User: The target is a DUF5405 family protein from Enterobacterales.

Target sequence: MRLDIDDRYAITRYKDDYVLNAITSGEHGEPRLAVLAIYQTRVELVSDLLNHATRRAGLADIPALIAETQRLAELCQRAFALPTL

Starting nanobody, numbered sequentially: QVQLVESGGGSVQAGGSLRLSCAASGTTSSGFMYGWFRQAPGKEREGVAALSDIGGAPYYADSVKGRFTVSLDNAKNTVYLQMNSLKPEDTALYYCAAKRLRRGRVDPFGGYDYWGQGTQVTVSA

In silico complex, binder last:
């Protein structure tokens, strides 16, 4: 099972765990998944993904940070069918 | 219980190629990450390449990117390191290593529990 969050992140399963992957380019430009972390629950994965993505963006603009957080939260909701907060 | 046996080392002139093999036993359950490391005389051991058996892209040190390729043959339980365009500075004792993947952040070059004996690679100018 593979669930793409956006063009940067995909989620896979390993046994009962959730695997967060970065979508990267291989040496020859082919798309590949690079394992970033393994989580026991969907909540842990989503929580860590939101923290990682917003910190990585380096957003100094509060409106831009809010917009990015809302965008990622909606993508995660669609990917996992999570209820609207 | 995990055992790793390297082979394929040897001597080659600069610009040449070698393929290292690492036969793994005791890893019948998936969930392992495999790494290749190297240590030259008088230097610290360094990570070269790694990949997991749960999928995903390989990881490479910058010094070998574009020249080395790591791969895993699950049917043979064997990890390979294809080394092309070899340079004298690639001369080292090469180790295969393995670790079980655990919950949390994945460090592709840290926390390895199982190590092979090493295979020597010598690149002459």
């Amino acid at each position: 099972m593979r669930l793409d969050i956006d063009d940067r992140y995909a989620i896979t399963r390993y046994k009962d765990d959730y695997v967060l992957n970065a979508i990267t380019s291989g040496e020859h430009g082919e798309p590949r998944l690079a394992v970033l972390a393994i989580y026991q629950t969907r909540v842990e994965l989503v929580s860590d993904l939101l923290n990682h993505a917003t910190r990585r963006a380096g957003l100094a603009d509060i409106p831009a940070l809010i917009a990015e957080t809302q965008r990622l939260a909606e993508l995660c909701q669609r990917a996992f069918a999570l209820p609207t907060l | 219980q995990v055992q790793l046996v390297e082979s394929g080392g040897g001597s080659v002139q600069a610009g040449g190629s070698l393929r290292l093999s690492c036969a793994a036993s005791g890893t019948t359950s998936s969930g392992f990450m495999y790494g290749w490391f190297r240590q030259a005389p008088g230097k610290e051991r360094e990570g070269v390449a790694a990949l997991s058996d749960i999928g995903g892209a390989p990881y490479y040190a910058d010094s070998v990117k574009g020249r080395f390729t790591v791969s895993l043959d699950n049917a043979k339980n064997t990890v390979y390191l294809q080394m092309n365009s070899l340079k004298p500075e690639d001369t080292a004792l090469y180790y295969c290593a393995a670790k079980r993947l655990r919950r949390g952040r994945v460090d592709p070059f840290g926390g390895y529990d199982y190590w092979g004996q090493g295979t020597q690679v010598t690149v002459s100018a």

All structures and binding outcomes here are computer predictions, not measurements.

The first round is R102F, in CDR3. What happens?

Reply: Predicted affinity increases greatly. Arginine only grazes the target's I38, whereas phenylalanine rests against D17, I38 and Q40. The pose shifts, adding CDR2 contacts and breaking binder R103's salt bridge to target D17, so the gain may extend beyond the ring itself. This becomes the template.

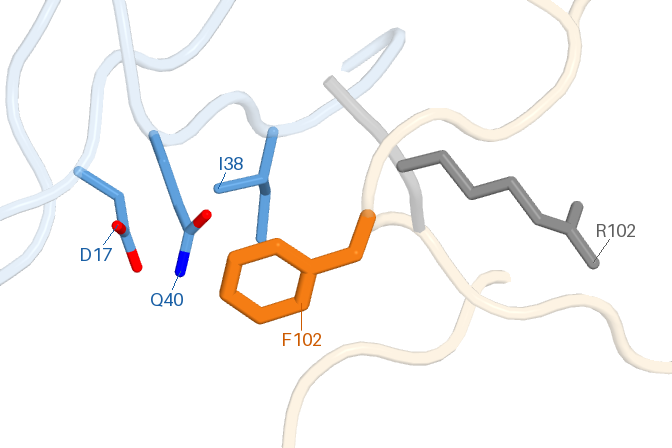
R102F near target D17, I38 and Q40, with the old binder overlaid on the new pose: old side chain gray, new orange, target residues blue. These views use one predicted model apiece and draw its polar contacts as dashes; the text goes by what most predictions agree on, which may be fewer bonds.

User: What about S30M in CDR1, with F102Y?

Reply: The pair comes out far behind in the prediction. Serine's hydrogen bond to target Y14 is one methionine cannot replace, and tyrosine adds a hydroxyl beside target I38. With no reliable pose, neither can be singled out. The template stays.

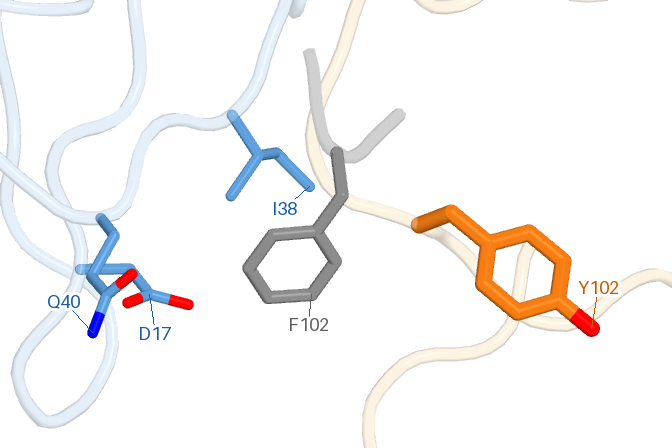
F102Y with target D17, I38 and Q40.

User: And R105Q in CDR3?

Reply: Predicted affinity is essentially unchanged. Either side chain only brushes target L36, suggesting this position contributes little. Arginine stays.

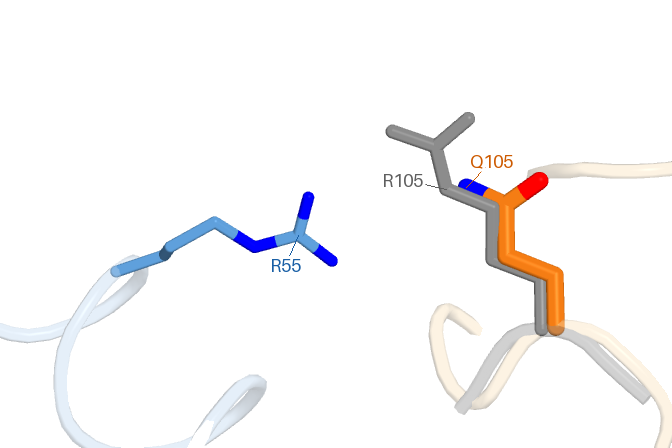
R105Q with target R55.

User: How do G31R, A57T and V106L fare, one in each CDR?

Reply: They are predicted to bind better. R31 reaches target Y14 and I38, where glycine had no lasting contact, though it nears the similarly charged K15. T57 keeps the backbone hydrogen bond to target L33 but loses A34. The longer L106 retains target L20, L36 and H52 and adds D48. Credit cannot be divided, and all three enter the template.

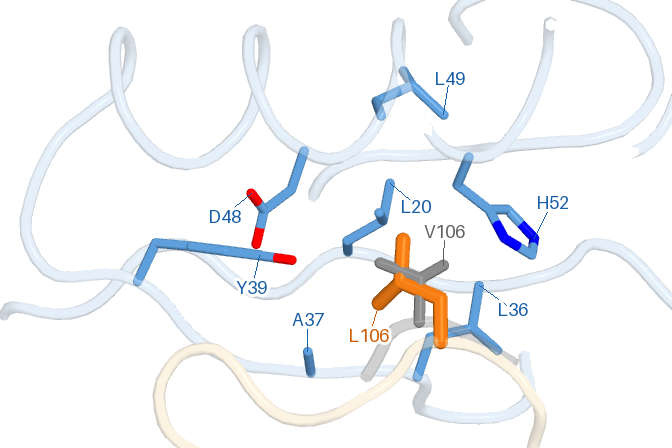
V106L among target L20, L36, D48 and H52.

User: What does P108K do in CDR3?

Reply: Predicted affinity decreases sharply. Proline lightly touches target L36, while lysine finds no stable partner. So small a contact hardly explains the drop; proline's rigidity may help shape the loop. It stays.

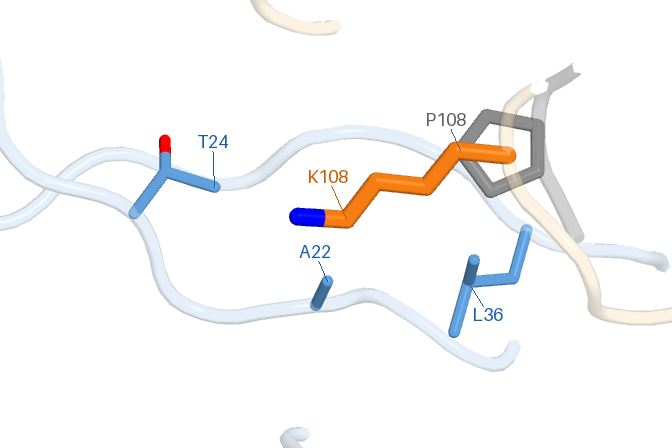
P108K near target A22, T24 and L36.

User: And G104A with D107E, both in CDR3?

Reply: This pair comes out ahead in the prediction. Alanine adds a light touch on target L36. Aspartate had no consistent contact, but glutamate, one carbon longer, lies against H52 and forms a salt bridge with R55 in a target helix. That reach plausibly helps, though neither mutation is tested alone. Both join the template.

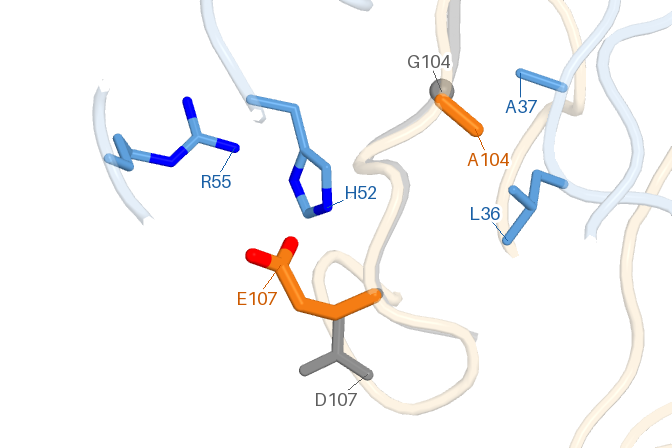
G104A and D107E with target L36, A37, H52 and R55.

User: What about R31K?

Reply: It is predicted to bind about as well. Lysine keeps target I38 and adds Y14, but sits near the positive K15, perhaps offsetting that contact. R31 remains.

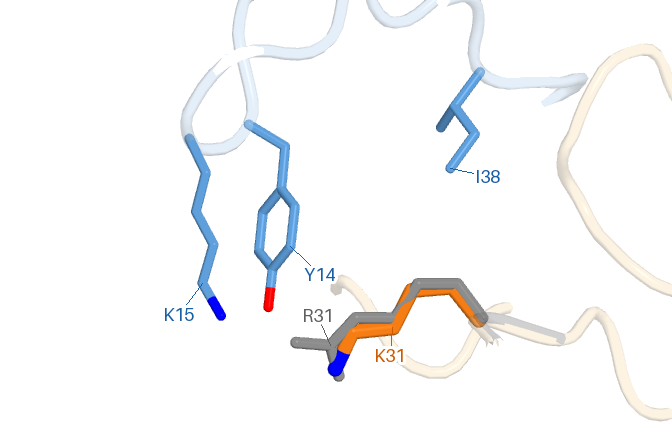
R31K beside target Y14, K15 and I38.

User: How about Y59F in CDR2, with R103Y in CDR3?

Reply: Predicted affinity decreases. F59 trades hydrogen bonds to the backbone of target A34 and V35 for wider nonpolar contact. Y103 hydrogen-bonds to target Q40 and E44 but lacks arginine's salt bridge to D48. Either loss could matter, and the template stands.

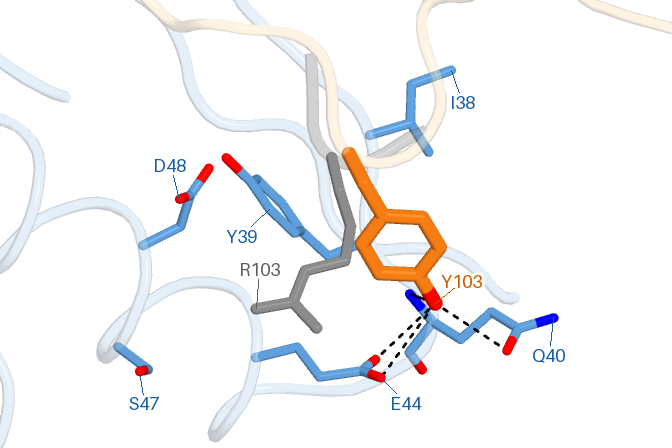
R103Y near target Q40, E44 and D48.

User: And R103N with L106P?

Reply: This variant is predicted to bind much worse. N103 retains the backbone hydrogen bond to target I38 but loses the side-chain contacts with Y39, E44 and D48. P106 gives up target L20 and L49. Both replacements seem too short, and neither is kept.

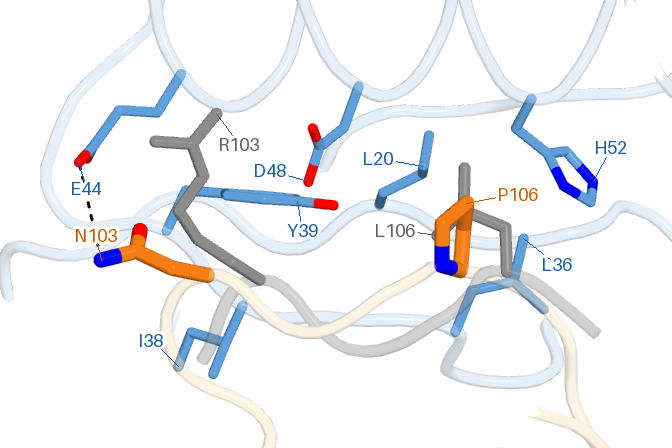
L106P and R103N with target L20, L36, E44 and D48.

User: What happens with F102S?

Reply: It falls behind in the prediction. Phenylalanine now spans target I38, Y39, Q40 and E44, while serine just skims I38. The neighbouring binder R103 also loses its backbone bond to I38, so a large side chain at 102 may steady this stretch. F102 stays.

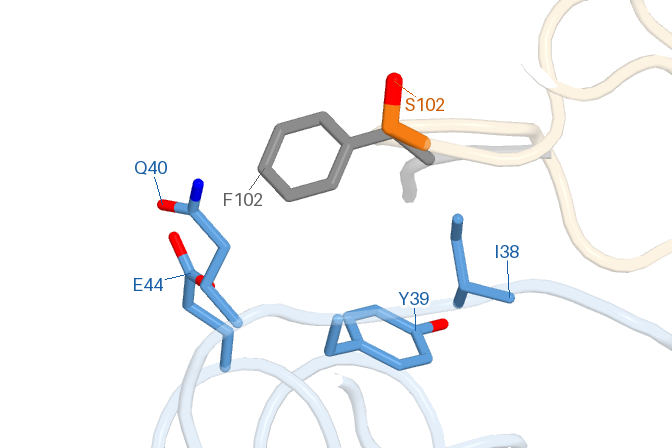
F102S with target I38, Y39, Q40 and E44.

User: What of T57E, R103V and E107W?

Reply: Predicted affinity decreases steeply. E57 gains a salt bridge to target R32, but V103 loses steady contact with the target, and W107 touches H52 without pairing with R55. The lost charge pairs probably outweigh the new one. The template is unchanged.

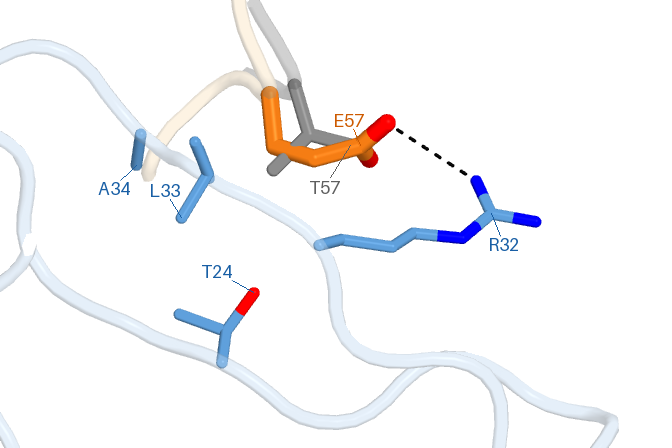
T57E beside target R32, L33 and A34.

User: And the reversion F102R?

Reply: It comes out roughly level in the prediction. Arginine now lies along target I38 and Q40 and forms a salt bridge with D17, which may compensate for losing Y39 and E44. Phenylalanine's large early advantage thus seems to depend on the surrounding sequence. F102 is retained.

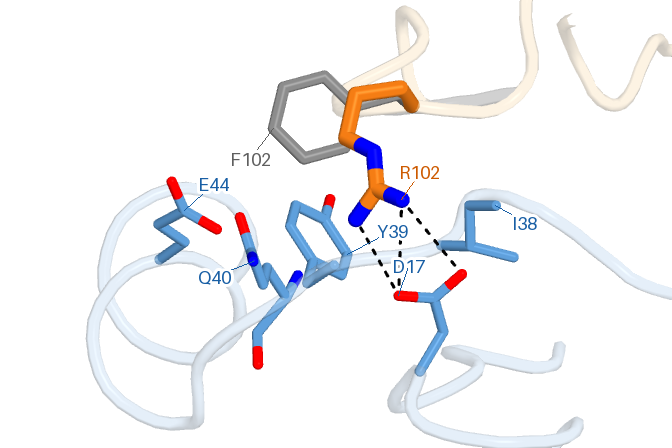
F102R with target D17, I38 and Q40.

User: How does F102M do with L106Y?

Reply: The pair is predicted to bind far worse. M102 keeps only target I38. Y106 gains a hydrogen bond to target Y39 but loses L49, and binder R103's bridge to D48 disappears. The bulky ring may disturb the loop, though methionine could share the blame. Neither is adopted.

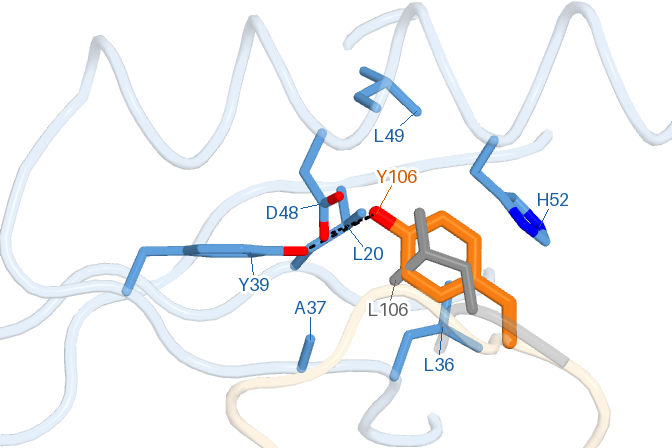
L106Y among target L20, L36, Y39, L49 and H52.

User: What about R103V alone?

Reply: Predicted affinity decreases by a wide margin. Valine merely grazes target A37, losing the backbone bond to I38, the contacts with Y39 and E44, and the salt bridge to D48. A long, positive side chain appears to suit this acidic helix face. R103 stays.

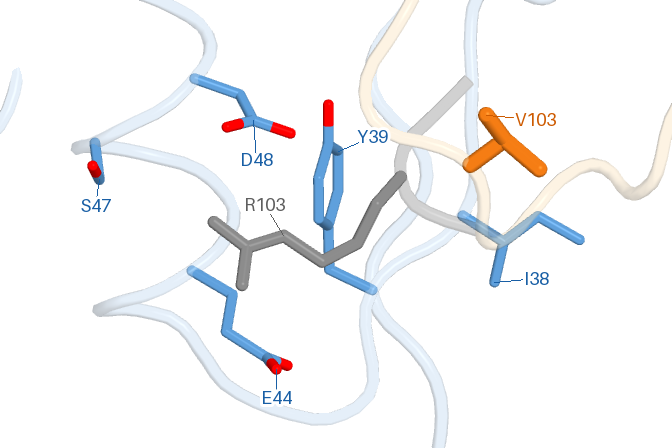
R103V with target I38, Y39, E44 and D48.

User: And R31K together with Y59F?

Reply: Predicted affinity holds about steady. K31 again adds target Y14, while F59 loses its hydrogen bonds to the target backbone but picks up A22 and L36. The hydroxyl looks dispensable, which points to R103Y as the likelier cause of the earlier decline with Y59F. The template stays.

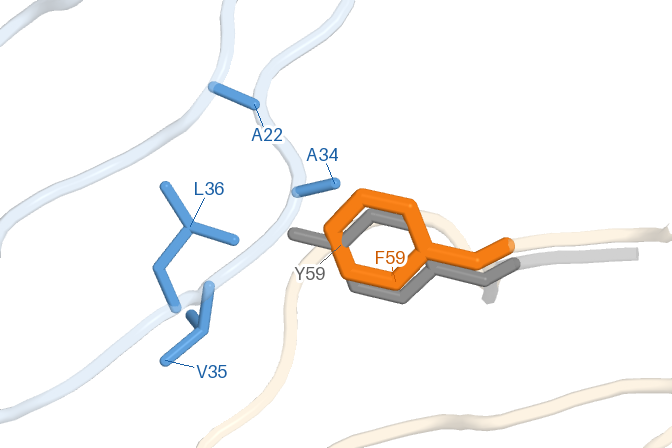
Y59F against target A22, A34, V35 and L36.

User: What do S52R in CDR2, F102V and P108L give?

Reply: They come out far behind in the prediction. In the template, S52 touches target V35, F102 covers I38 and its neighbours, and P108 meets L36. The variant has no dependable pose, so contacts cannot identify a cause. None carries forward.

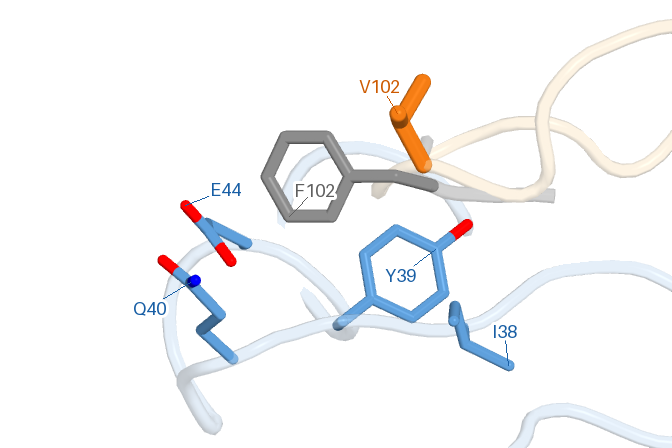
F102V overlaid on the template's pose, with target I38, Y39, Q40 and E44.

User: And R31P, L106V and E107L?

Reply: This combination is predicted to bind much worse, and its placement is uncertain. It replaces R31 beside target I38, shortens the side chain facing L20 and L49, and removes the charge that pairs with R55. Any of these could contribute. The template holds.

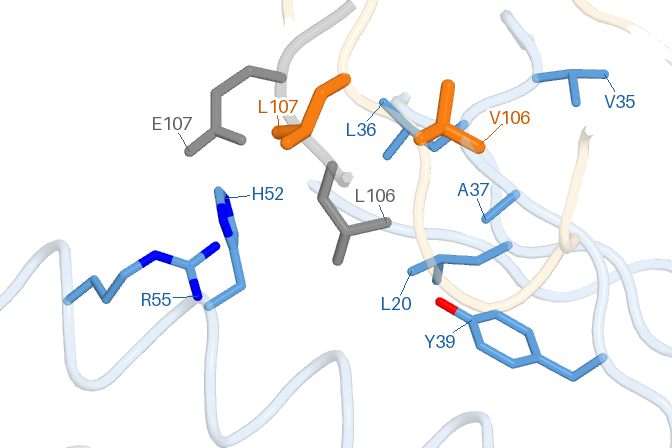
L106V and E107L overlaid on the template's pose, near target L20, L36, H52 and R55.

User: What does L101K do in CDR3?

Reply: Predicted affinity decreases drastically, and no trustworthy pose emerges. Leucine nestles against target V35 and I38 and makes a backbone hydrogen bond with I38. Lysine probably puts a charge where this hydrophobic strand surface cannot accommodate it. L101 stays.

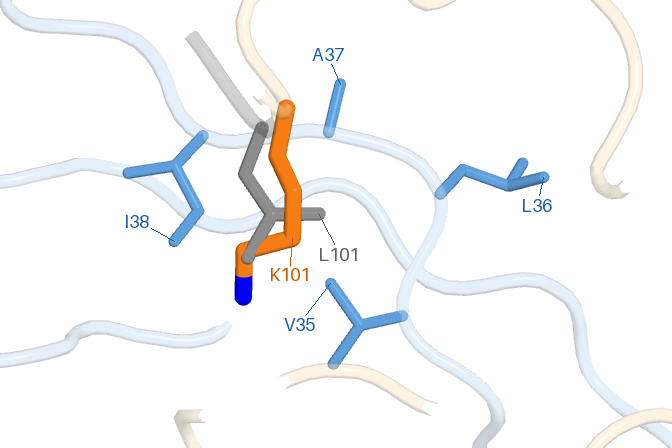
L101K with target V35, L36, A37 and I38.

User: Which design is best overall?

Reply: The template from round six, carrying G31R, A57T, R102F, G104A, V106L and D107E. It is predicted to bind far better than the starting nanobody, with a confidently modelled interface.

Final sequence: QVQLVESGGGSVQAGGSLRLSCAASGTTSSRFMYGWFRQAPGKEREGVAALSDIGGTPYYADSVKGRFTVSLDNAKNTVYLQMNSLKPEDTALYYCAAKRLFRARLEPFGGYDYWGQGTQVTVSA

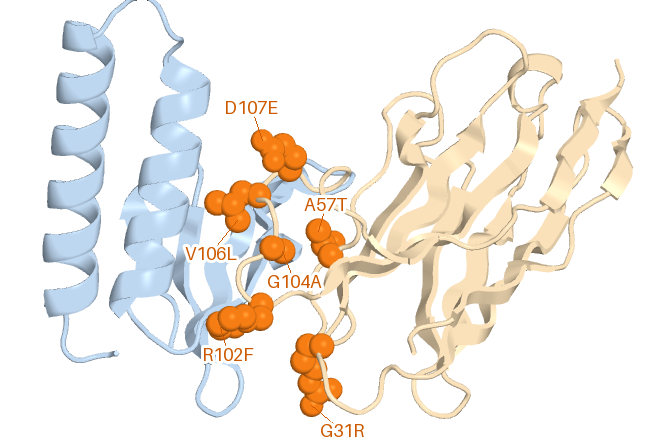
The final complex, target pale blue and binder pale orange, with side chains that differ from the start as orange spheres.

User: What does this target want from a binder?

Reply: The predictions favor a binder that follows the target's strand from R32 to Y39, with backbone hydrogen bonds from binder 57 to L33 and from binder 101 and 103 to I38. In CDR2, I54 covers target Y14, V19 and V35, and an aromatic ring at 59 lies over A34 and V35.

CDR3 carries much of the interface. The predictions favor leucine at 101 against target V35 and I38, a large residue such as phenylalanine or arginine at 102, and proline at 108. Arginine at 103 pairs with target D48. Leucine at 106, among target L20, L36, L49 and H52, and glutamate at 107, paired with R55, also feature, though each arrives alongside other mutations. Binder positions 31 and 105 tolerate lysine and glutamine, respectively.

The substitutions to avoid, as modelled, are lysine at 101 or 108, a small residue at 102, and loss of the long, positive side chain at 103.